Target, the GST N-terminal domain of the glutathione S-transferase domain-containing protein DDB_G0274223 from Dictyostelium discoideum: KVDYIFYTNNTPNTYKIKLILLELEKKHSITFESRYINITKKENYSDEFVKINPNKKVPAIVDQTGEKPFVVFESVSILIYLAQKYNTFL

Starting binder, a nanobody (VHH) of 117 residues: QLQLVESGGGLVQAGGSLRLSCTASGSADNMGWFRQGPGKEREFVAVINLKNGRIYYVDSVKGRFTISRDNAKNTLYLQMNSLKSEDTAVYYCAAFATLEGVYNAYWGKGTRVTVSS

Here is the predicted structure of the unmutated complex.
């Protein structure tokens, strides 16, 4: 089981999140998995994704390092969440 | 919804000082300052974790800017010293909070800082 699941539509506003996750992988030995959500095919409205993020927005991460999975969405929120958790900031 | 009101912006000479304030309508996990200069994207300036007190600054402001908080007034401050023309920007207060199980960002409308040479 990976530490983070990263739901992304591979737009420029999501790229910085992947870069910080790659850095955390190197510096803090976290694991993550990227999952592509095709907005053009409306995959963000699927029953599967809506269970994860009822707001139907990408990007989102699922933090699986705690007792319960914890969802963070919105690109700036994700960046701040990860930065404060790991004492690092890009 | 969490509301943020910034104040304290203005025109100041290079080398001068300015103190920004941000009053929040509720509690947050983190609060911080971002800025957007002319023709630039919004960039991180400083953040404080309100639960453990950890503070981060972007490298370009370290030693010149100080973030602090008055818990009784629910107010975040940014003391800006030794200002440079590159610090000219609209400064936005941000709060990051878990409300109804969702971690989100909440933004003020910004306060303009202009540093003249």
């Amino acid at each position: 089981k990976v530490d983070y699941i990263f739901y992304t539509n591979n737009t420029p506003n999501t790229y910085k999140i992947k870069l910080i996750l790659l850095e955390l992988e190197k510096k803090h030995s976290i694991t993550f998995e990227s999952r592509y959500i095709n907005i053009t095919k409306k995959e963000n409205y699927s029953d599967e994704f809506v269970k994860i993020n009822p707001n139907k927005k990408v990007p989102a991460i699922v933090d699986q390092t705690g007792e319960k999975p914890f969802v963070v969405f919105e690109s700036v929120s994700i960046l701040i969440y990860l930065a404060q958790k790991y004492n690092t900031f890009l | 919804q969490l509301q943020l009101v910034e104040s304290g912006g203005g025109l100041v000479q290079a080398g001068g000082s300015l103190r920004l304030s941000c009053t929040a309508s509720g509690s947050a996990d983190n609060m911080g300052w971002f800025r957007q200069g002319p023709g630039k994207e919004r960039e991180f300036v400083a953040v404080i974790n309100l639960k453990n007190g950890r503070i981060y600054y972007v490298d370009s402001v370290k030693g010149r800017f100080t973030i602090s908080r008055d818990n009784a007034k629910n107010t975040l401050y940014l003391q800006m010293n030794s200002l440079k023309s590159e610090d000219t920007a609209v400064y936005y207060c941000a709060a990051f909070a878990t409300l109804e199980g969702v971690y989100n960002a909440y933004w003020g409308k910004g306060t303009r800082v202009t540093v003249s040479s």

The site on the target combined strand residues F70, V71, V72 and F73 with helical residues I52, V76, S77, I80, Y81 and Q84, and loop residues N53, P54, N55, E74, N87 and F89. Numbering is sequential along each chain and follows no antibody scheme. All structures and binding effects described here were inferred by computation, and none was observed in an experiment.

In the starting model, binder F34, F96 and W107 covered the helical patch around target V76, while binder Y103 lay against target F70, V72, S77 and Y81. Binder V102 and N104 met target F73, and binder N30, N49, R54 and Y56 reached target Q84 or N87. Each step made a mutation in the reference, meaning the best design up to that point.

In the first step, the N30Y variant showed greatly reduced predicted binding to the target. Binder N30 had rested against target Q84, but with tyrosine there the nanobody could not be placed reliably. The ring may have been too bulky for the space, and the starting design remained the reference.

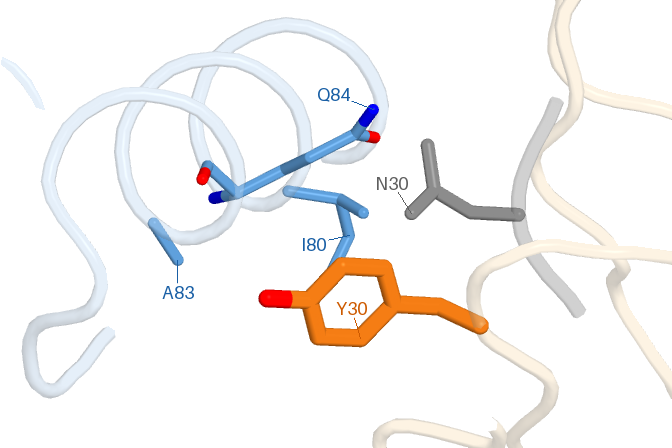
Binder mutation N30Y near target I80, A83 and Q84, with the old side chain in gray, the new one in orange and target residues in blue. Throughout, dashed lines are the polar contacts of just the one model drawn; the description keeps to bonds found in a majority of the models.

N30S was predicted to outperform the reference, and replaced it. Serine stayed against target Q84 and added a hydrogen bond to it, suggesting that a short hydroxyl side chain suited the distance to that amide. Elsewhere, binder Y56 gained contact with target T88, and binder N104 eased away from target F73.

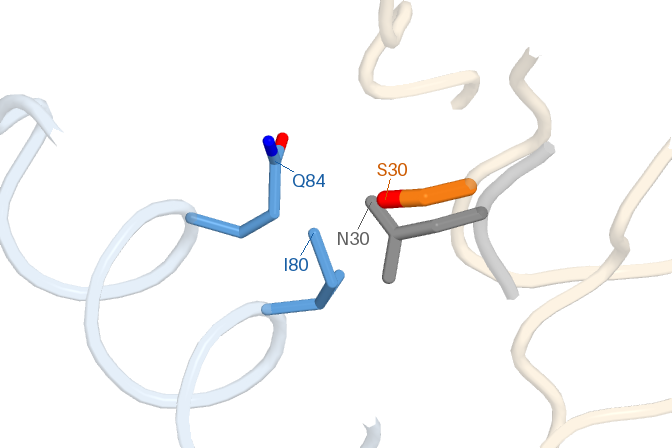
Binder mutation N30S beside target I80 and Q84.

The predicted effect of N104Q on binding was favorable, and it was carried forward with S30. Asparagine had only grazed target F73 and S77, and glutamine merely brushed those residues and target N55. The benefit may have been indirect: binder F44 settled against target I80 and F89, and binder V47 against F89, while binder Y56 lost its hydrogen bond to the target N87 backbone and its contact with target T88.

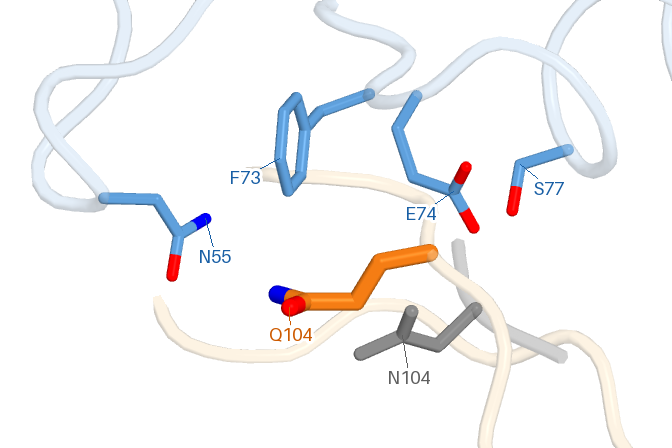
Binder mutation N104Q with target N55, F73, E74 and S77.

The S30E variant showed much weaker binding in the model. Glutamate lay against target Q84 without the hydrogen bond that serine had made. Binder N49 bonded to Q84 instead, and binder V47 left target F89. As with tyrosine, a larger side chain seemed a poor fit here, and the charge may have added to the cost.

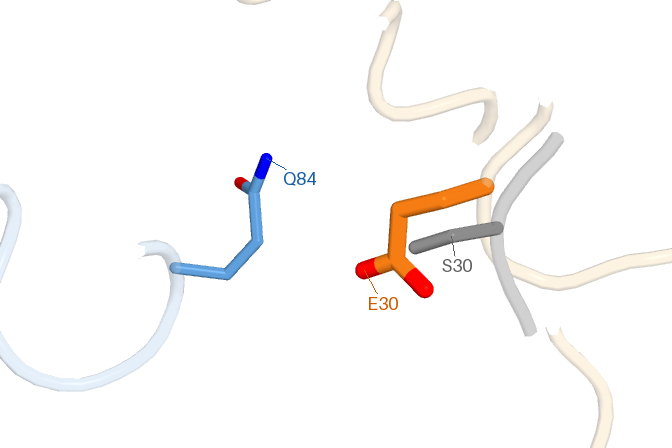
Binder mutation S30E next to target Q84.

Y103V fell far below the reference in predicted binding. Binder Y103 had packed against target F70, V72, S77 and Y81, while its backbone formed strand-like hydrogen bonds with the backbone of target V71 and F73. Valine gave no dependable bound arrangement, perhaps because it was too short to fill the space between the target's strand and helix.

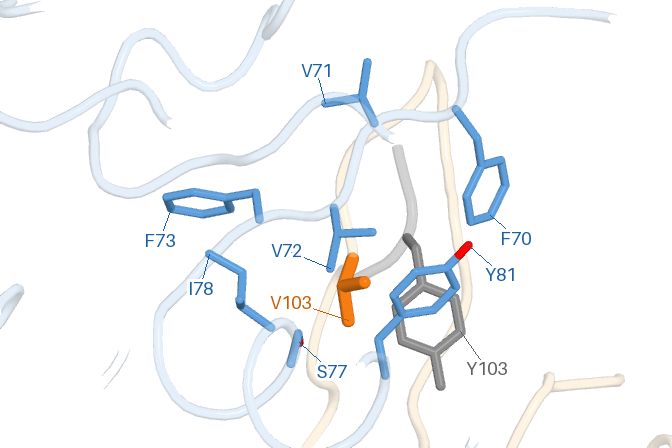
Binder mutation Y103V, laid onto the earlier design's pose, with target F70 to F73, S77, I78 and Y81.

The computed effect of A105P was to strengthen binding, so the reference now carried S30, Q104 and P105. The alanine backbone had formed a hydrogen bond with target S77, whereas proline packed against target E74 and S77. Its ring probably repaid the lost bond through a close fit, and may also have stiffened the binder's third hypervariable loop, CDR3.

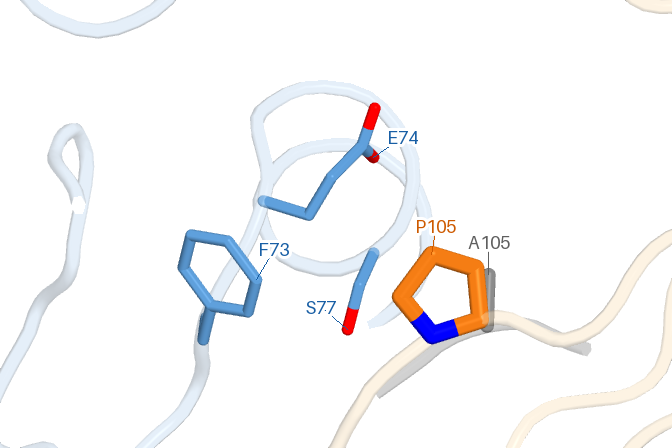
Binder mutation A105P with target F73, E74 and S77.

The P105E variant showed sharply reduced predicted binding. Glutamate kept contact with target E74 and hydrogen-bonded to the side chain and backbone of target S77, while binder N49 and R54 gained contacts with target Q84 and N87, respectively. However, binder Y103 lost its backbone pairing with target V71 and F73, and binder V102 came off V71. That disruption, with an acid placed beside E74, plausibly outweighed the new bonds.

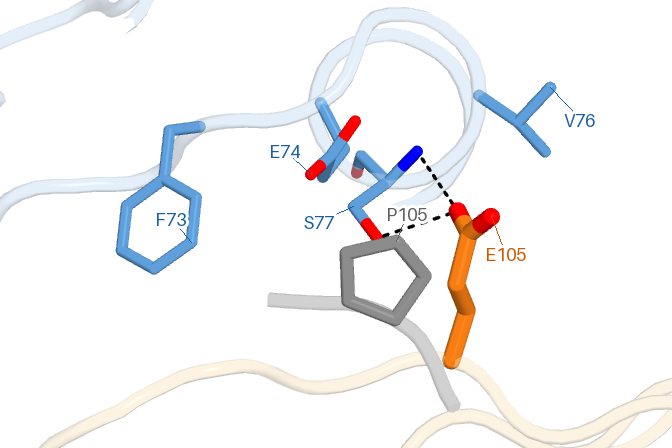
Binder mutation P105E among target F73, E74, V76 and S77.

Y56V roughly matched the reference in predicted binding and was not adopted. Binder Y56 had leaned on target F89, whereas valine made no lasting contact with the target. This aromatic contact therefore appeared to contribute little.

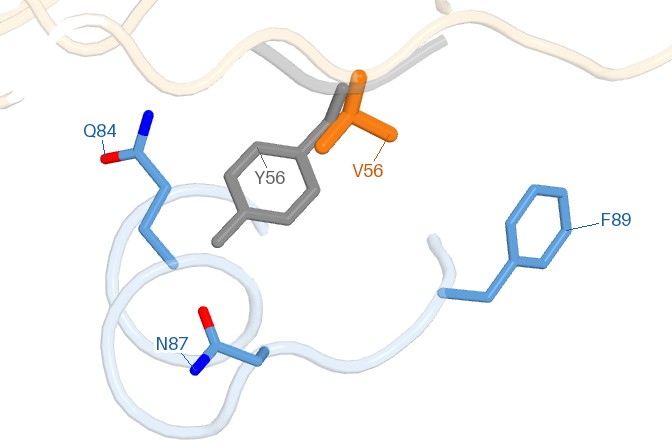
Binder mutation Y56V near target Q84, N87 and F89.

The modelled effect of F96A on binding was severely detrimental. The ring of binder F96 had covered target V76, S77 and I80, and cutting it back to a methyl group left no convincing placement of the nanobody. This largely nonpolar face of the helix seemed to need a substantial hydrophobic partner.

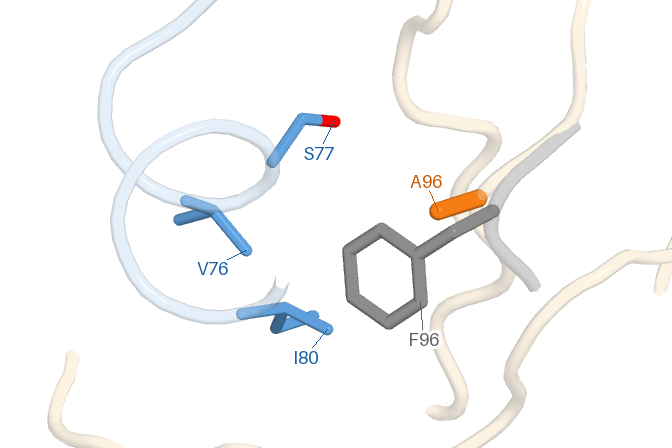
Binder mutation F96A facing target V76, S77 and I80.

The P105T variant showed a large drop in predicted binding. Threonine exchanged proline's packing against target E74 and S77 for hydrogen bonds involving the side chain and backbone of S77. As with glutamate, added polar bonds accompanied a poorer result, suggesting that proline's shape or rigidity mattered more.

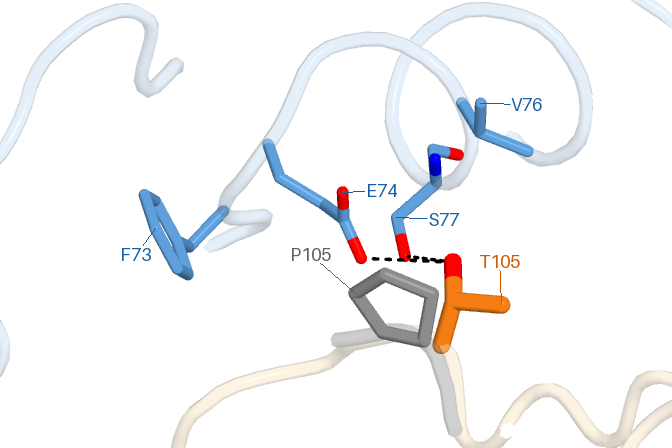
Binder mutation P105T with target F73, E74, V76 and S77.

Y103L was computed to be about level with the reference, which kept its tyrosine. Leucine no longer packed against target S77, but retained target F70, V72 and Y81 and the backbone pairing with target V71 and F73. Taken with the valine result, this implied that the position needed hydrophobic reach, while the aromatic ring and hydroxyl were dispensable.

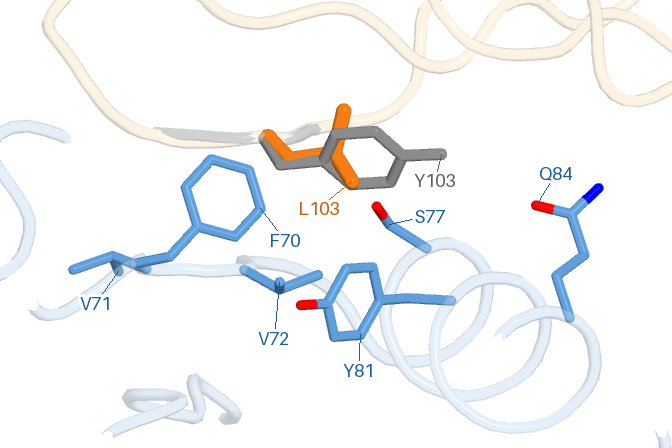
Binder mutation Y103L among target F70, V71, V72, S77, Y81 and Q84.

The predicted effect of V102Q was strongly unfavorable. Glutamine kept valine's contacts with target V71 and F73 and extended to target P54, while binder T98 and Q104 gained packing against target F70 and F73, respectively. The wider contact did not help, possibly because a polar amide was costly to bury against so nonpolar a surface.

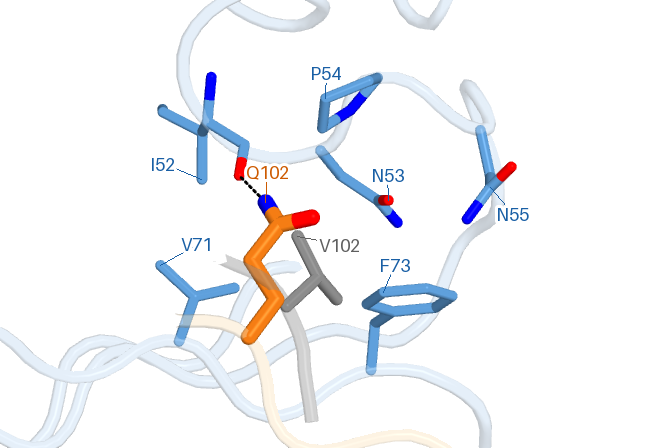
Binder mutation V102Q with target I52 to N55, V71 and F73.

The Y56F variant showed essentially unchanged predicted binding, and the reference stayed as it was. Without its hydroxyl, the ring left target F89 and lay against target Q84 and N87 instead. Since neither shifting the ring nor replacing it with valine made much difference, binder position 56 appeared to be a tolerant spot at the edge of the interface.

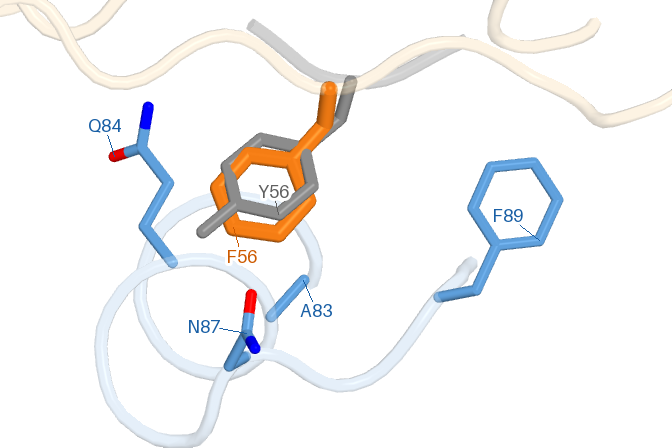
Binder mutation Y56F near target A83, Q84, N87 and F89.

Q104H underperformed the reference by a wide margin in computed binding. Where glutamine had only skimmed target N55, F73 and S77, histidine pressed against F73. That contact alone did not explain the loss, although a rigid ring may have been harder to accommodate than a flexible amide side chain.

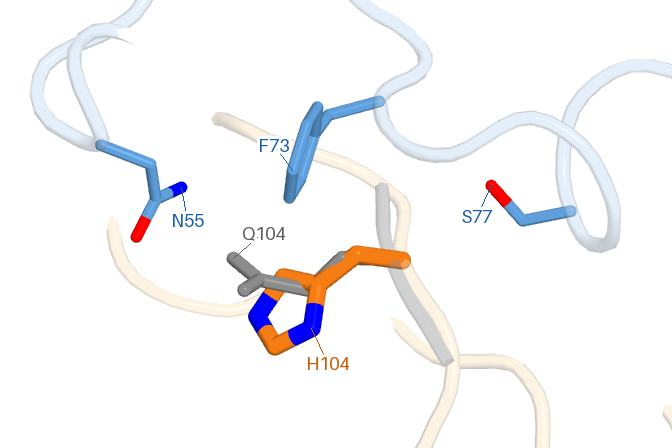
Binder mutation Q104H beside target N55, F73 and S77.

The effect of Q104Y on modelled binding was strongly detrimental. Tyrosine, like histidine, replaced glutamine's glancing contacts with firmer packing against target F73. Both rings fared badly despite their different chemistry, which pointed to shape as a possible cause: a flat, bulky group here may have strained the stretch of CDR3 between binder Y103 and P105.

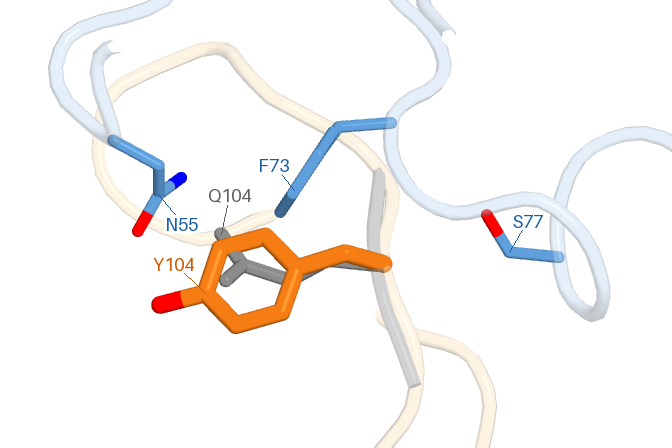
Binder mutation Q104Y beside target N55, F73 and S77.

The V102T variant showed reduced predicted binding to the target. Threonine touched the same target residues as valine, V71 and F73, so the contacts themselves offered no explanation. The two side chains are close in shape, but threonine has a hydroxyl in place of a methyl group. Together with the glutamine result, this suggested that polarity was unwelcome against that part of the target's strand.

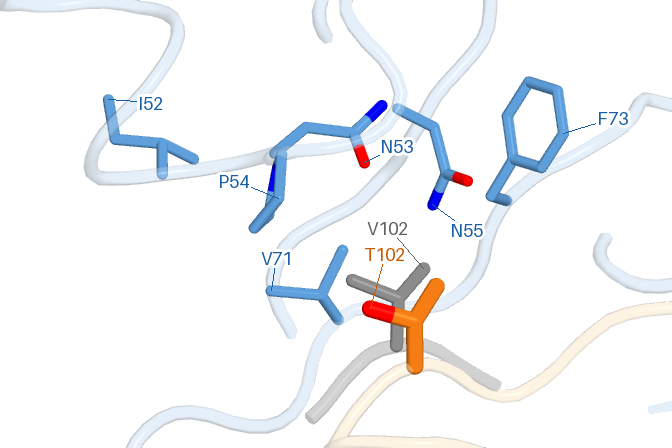
Binder mutation V102T with target I52 to N55, V71 and F73.

S30H fell short of the reference in predicted binding. Histidine rested against target I80 and Q84 but gave up serine's hydrogen bond to Q84. Farther away, binder Q104 gained a hydrogen bond to target N55, and binder P105 lost its packing against target S77. The larger side chain may have nudged the nanobody out of position, in keeping with the poor results for tyrosine and glutamate here.

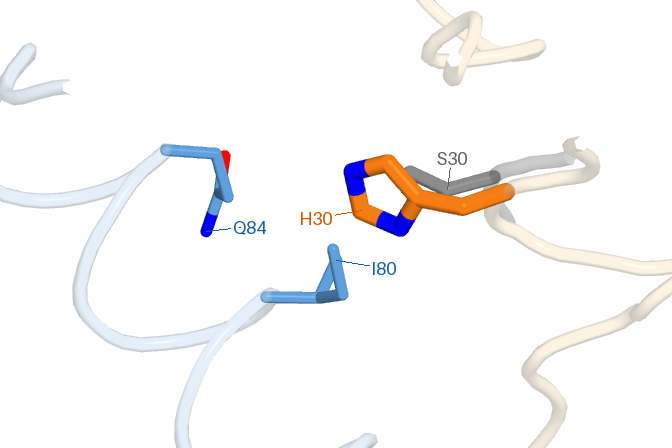
Binder mutation S30H beside target I80 and Q84.

The best design overall carried N30S, N104Q and A105P. It was predicted to bind far better than the starting nanobody, and its interface was modelled with confidence.

Final binder: QLQLVESGGGLVQAGGSLRLSCTASGSADSMGWFRQGPGKEREFVAVINLKNGRIYYVDSVKGRFTISRDNAKNTLYLQMNSLKSEDTAVYYCAAFATLEGVYQPYWGKGTRVTVSS

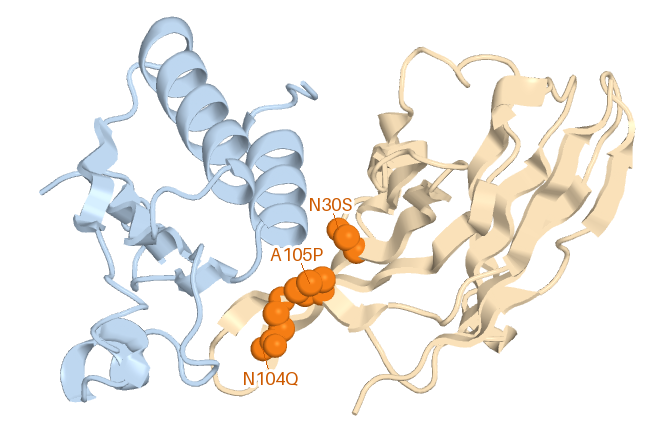
The whole final complex, with the target in pale blue, the binder in pale orange and the side chains changed by N30S, N104Q and A105P as orange spheres.

Taken together, the predictions favored a binder that covered the target's helix and neighboring strand with hydrophobic side chains. Binder position 96 called for a large nonpolar group, such as phenylalanine, over target V76, S77 and I80. Binder F34, F44 and W107 shared that patch, though they were never mutated. Position 103 needed the reach of tyrosine or leucine toward target F70, V72 and Y81, with its backbone paired to target V71 and F73. Next to it, position 102 did best with nonpolar valine against those same two strand residues.

Around this core, the models preferred a small serine at binder position 30 to hydrogen-bond with target Q84, a flexible glutamine making only light contact at 104, and proline at 105 against target E74 and S77. Binder position 56 accepted tyrosine, phenylalanine or valine about equally. The predictions argued against shrinking binder 96 to alanine or 103 to valine, and against larger side chains at 30, polar ones at 102, aromatic rings at 104, and glutamate or threonine at 105. Extra contacts or hydrogen bonds were not enough by themselves, since several mutations that added them were predicted to bind much more weakly.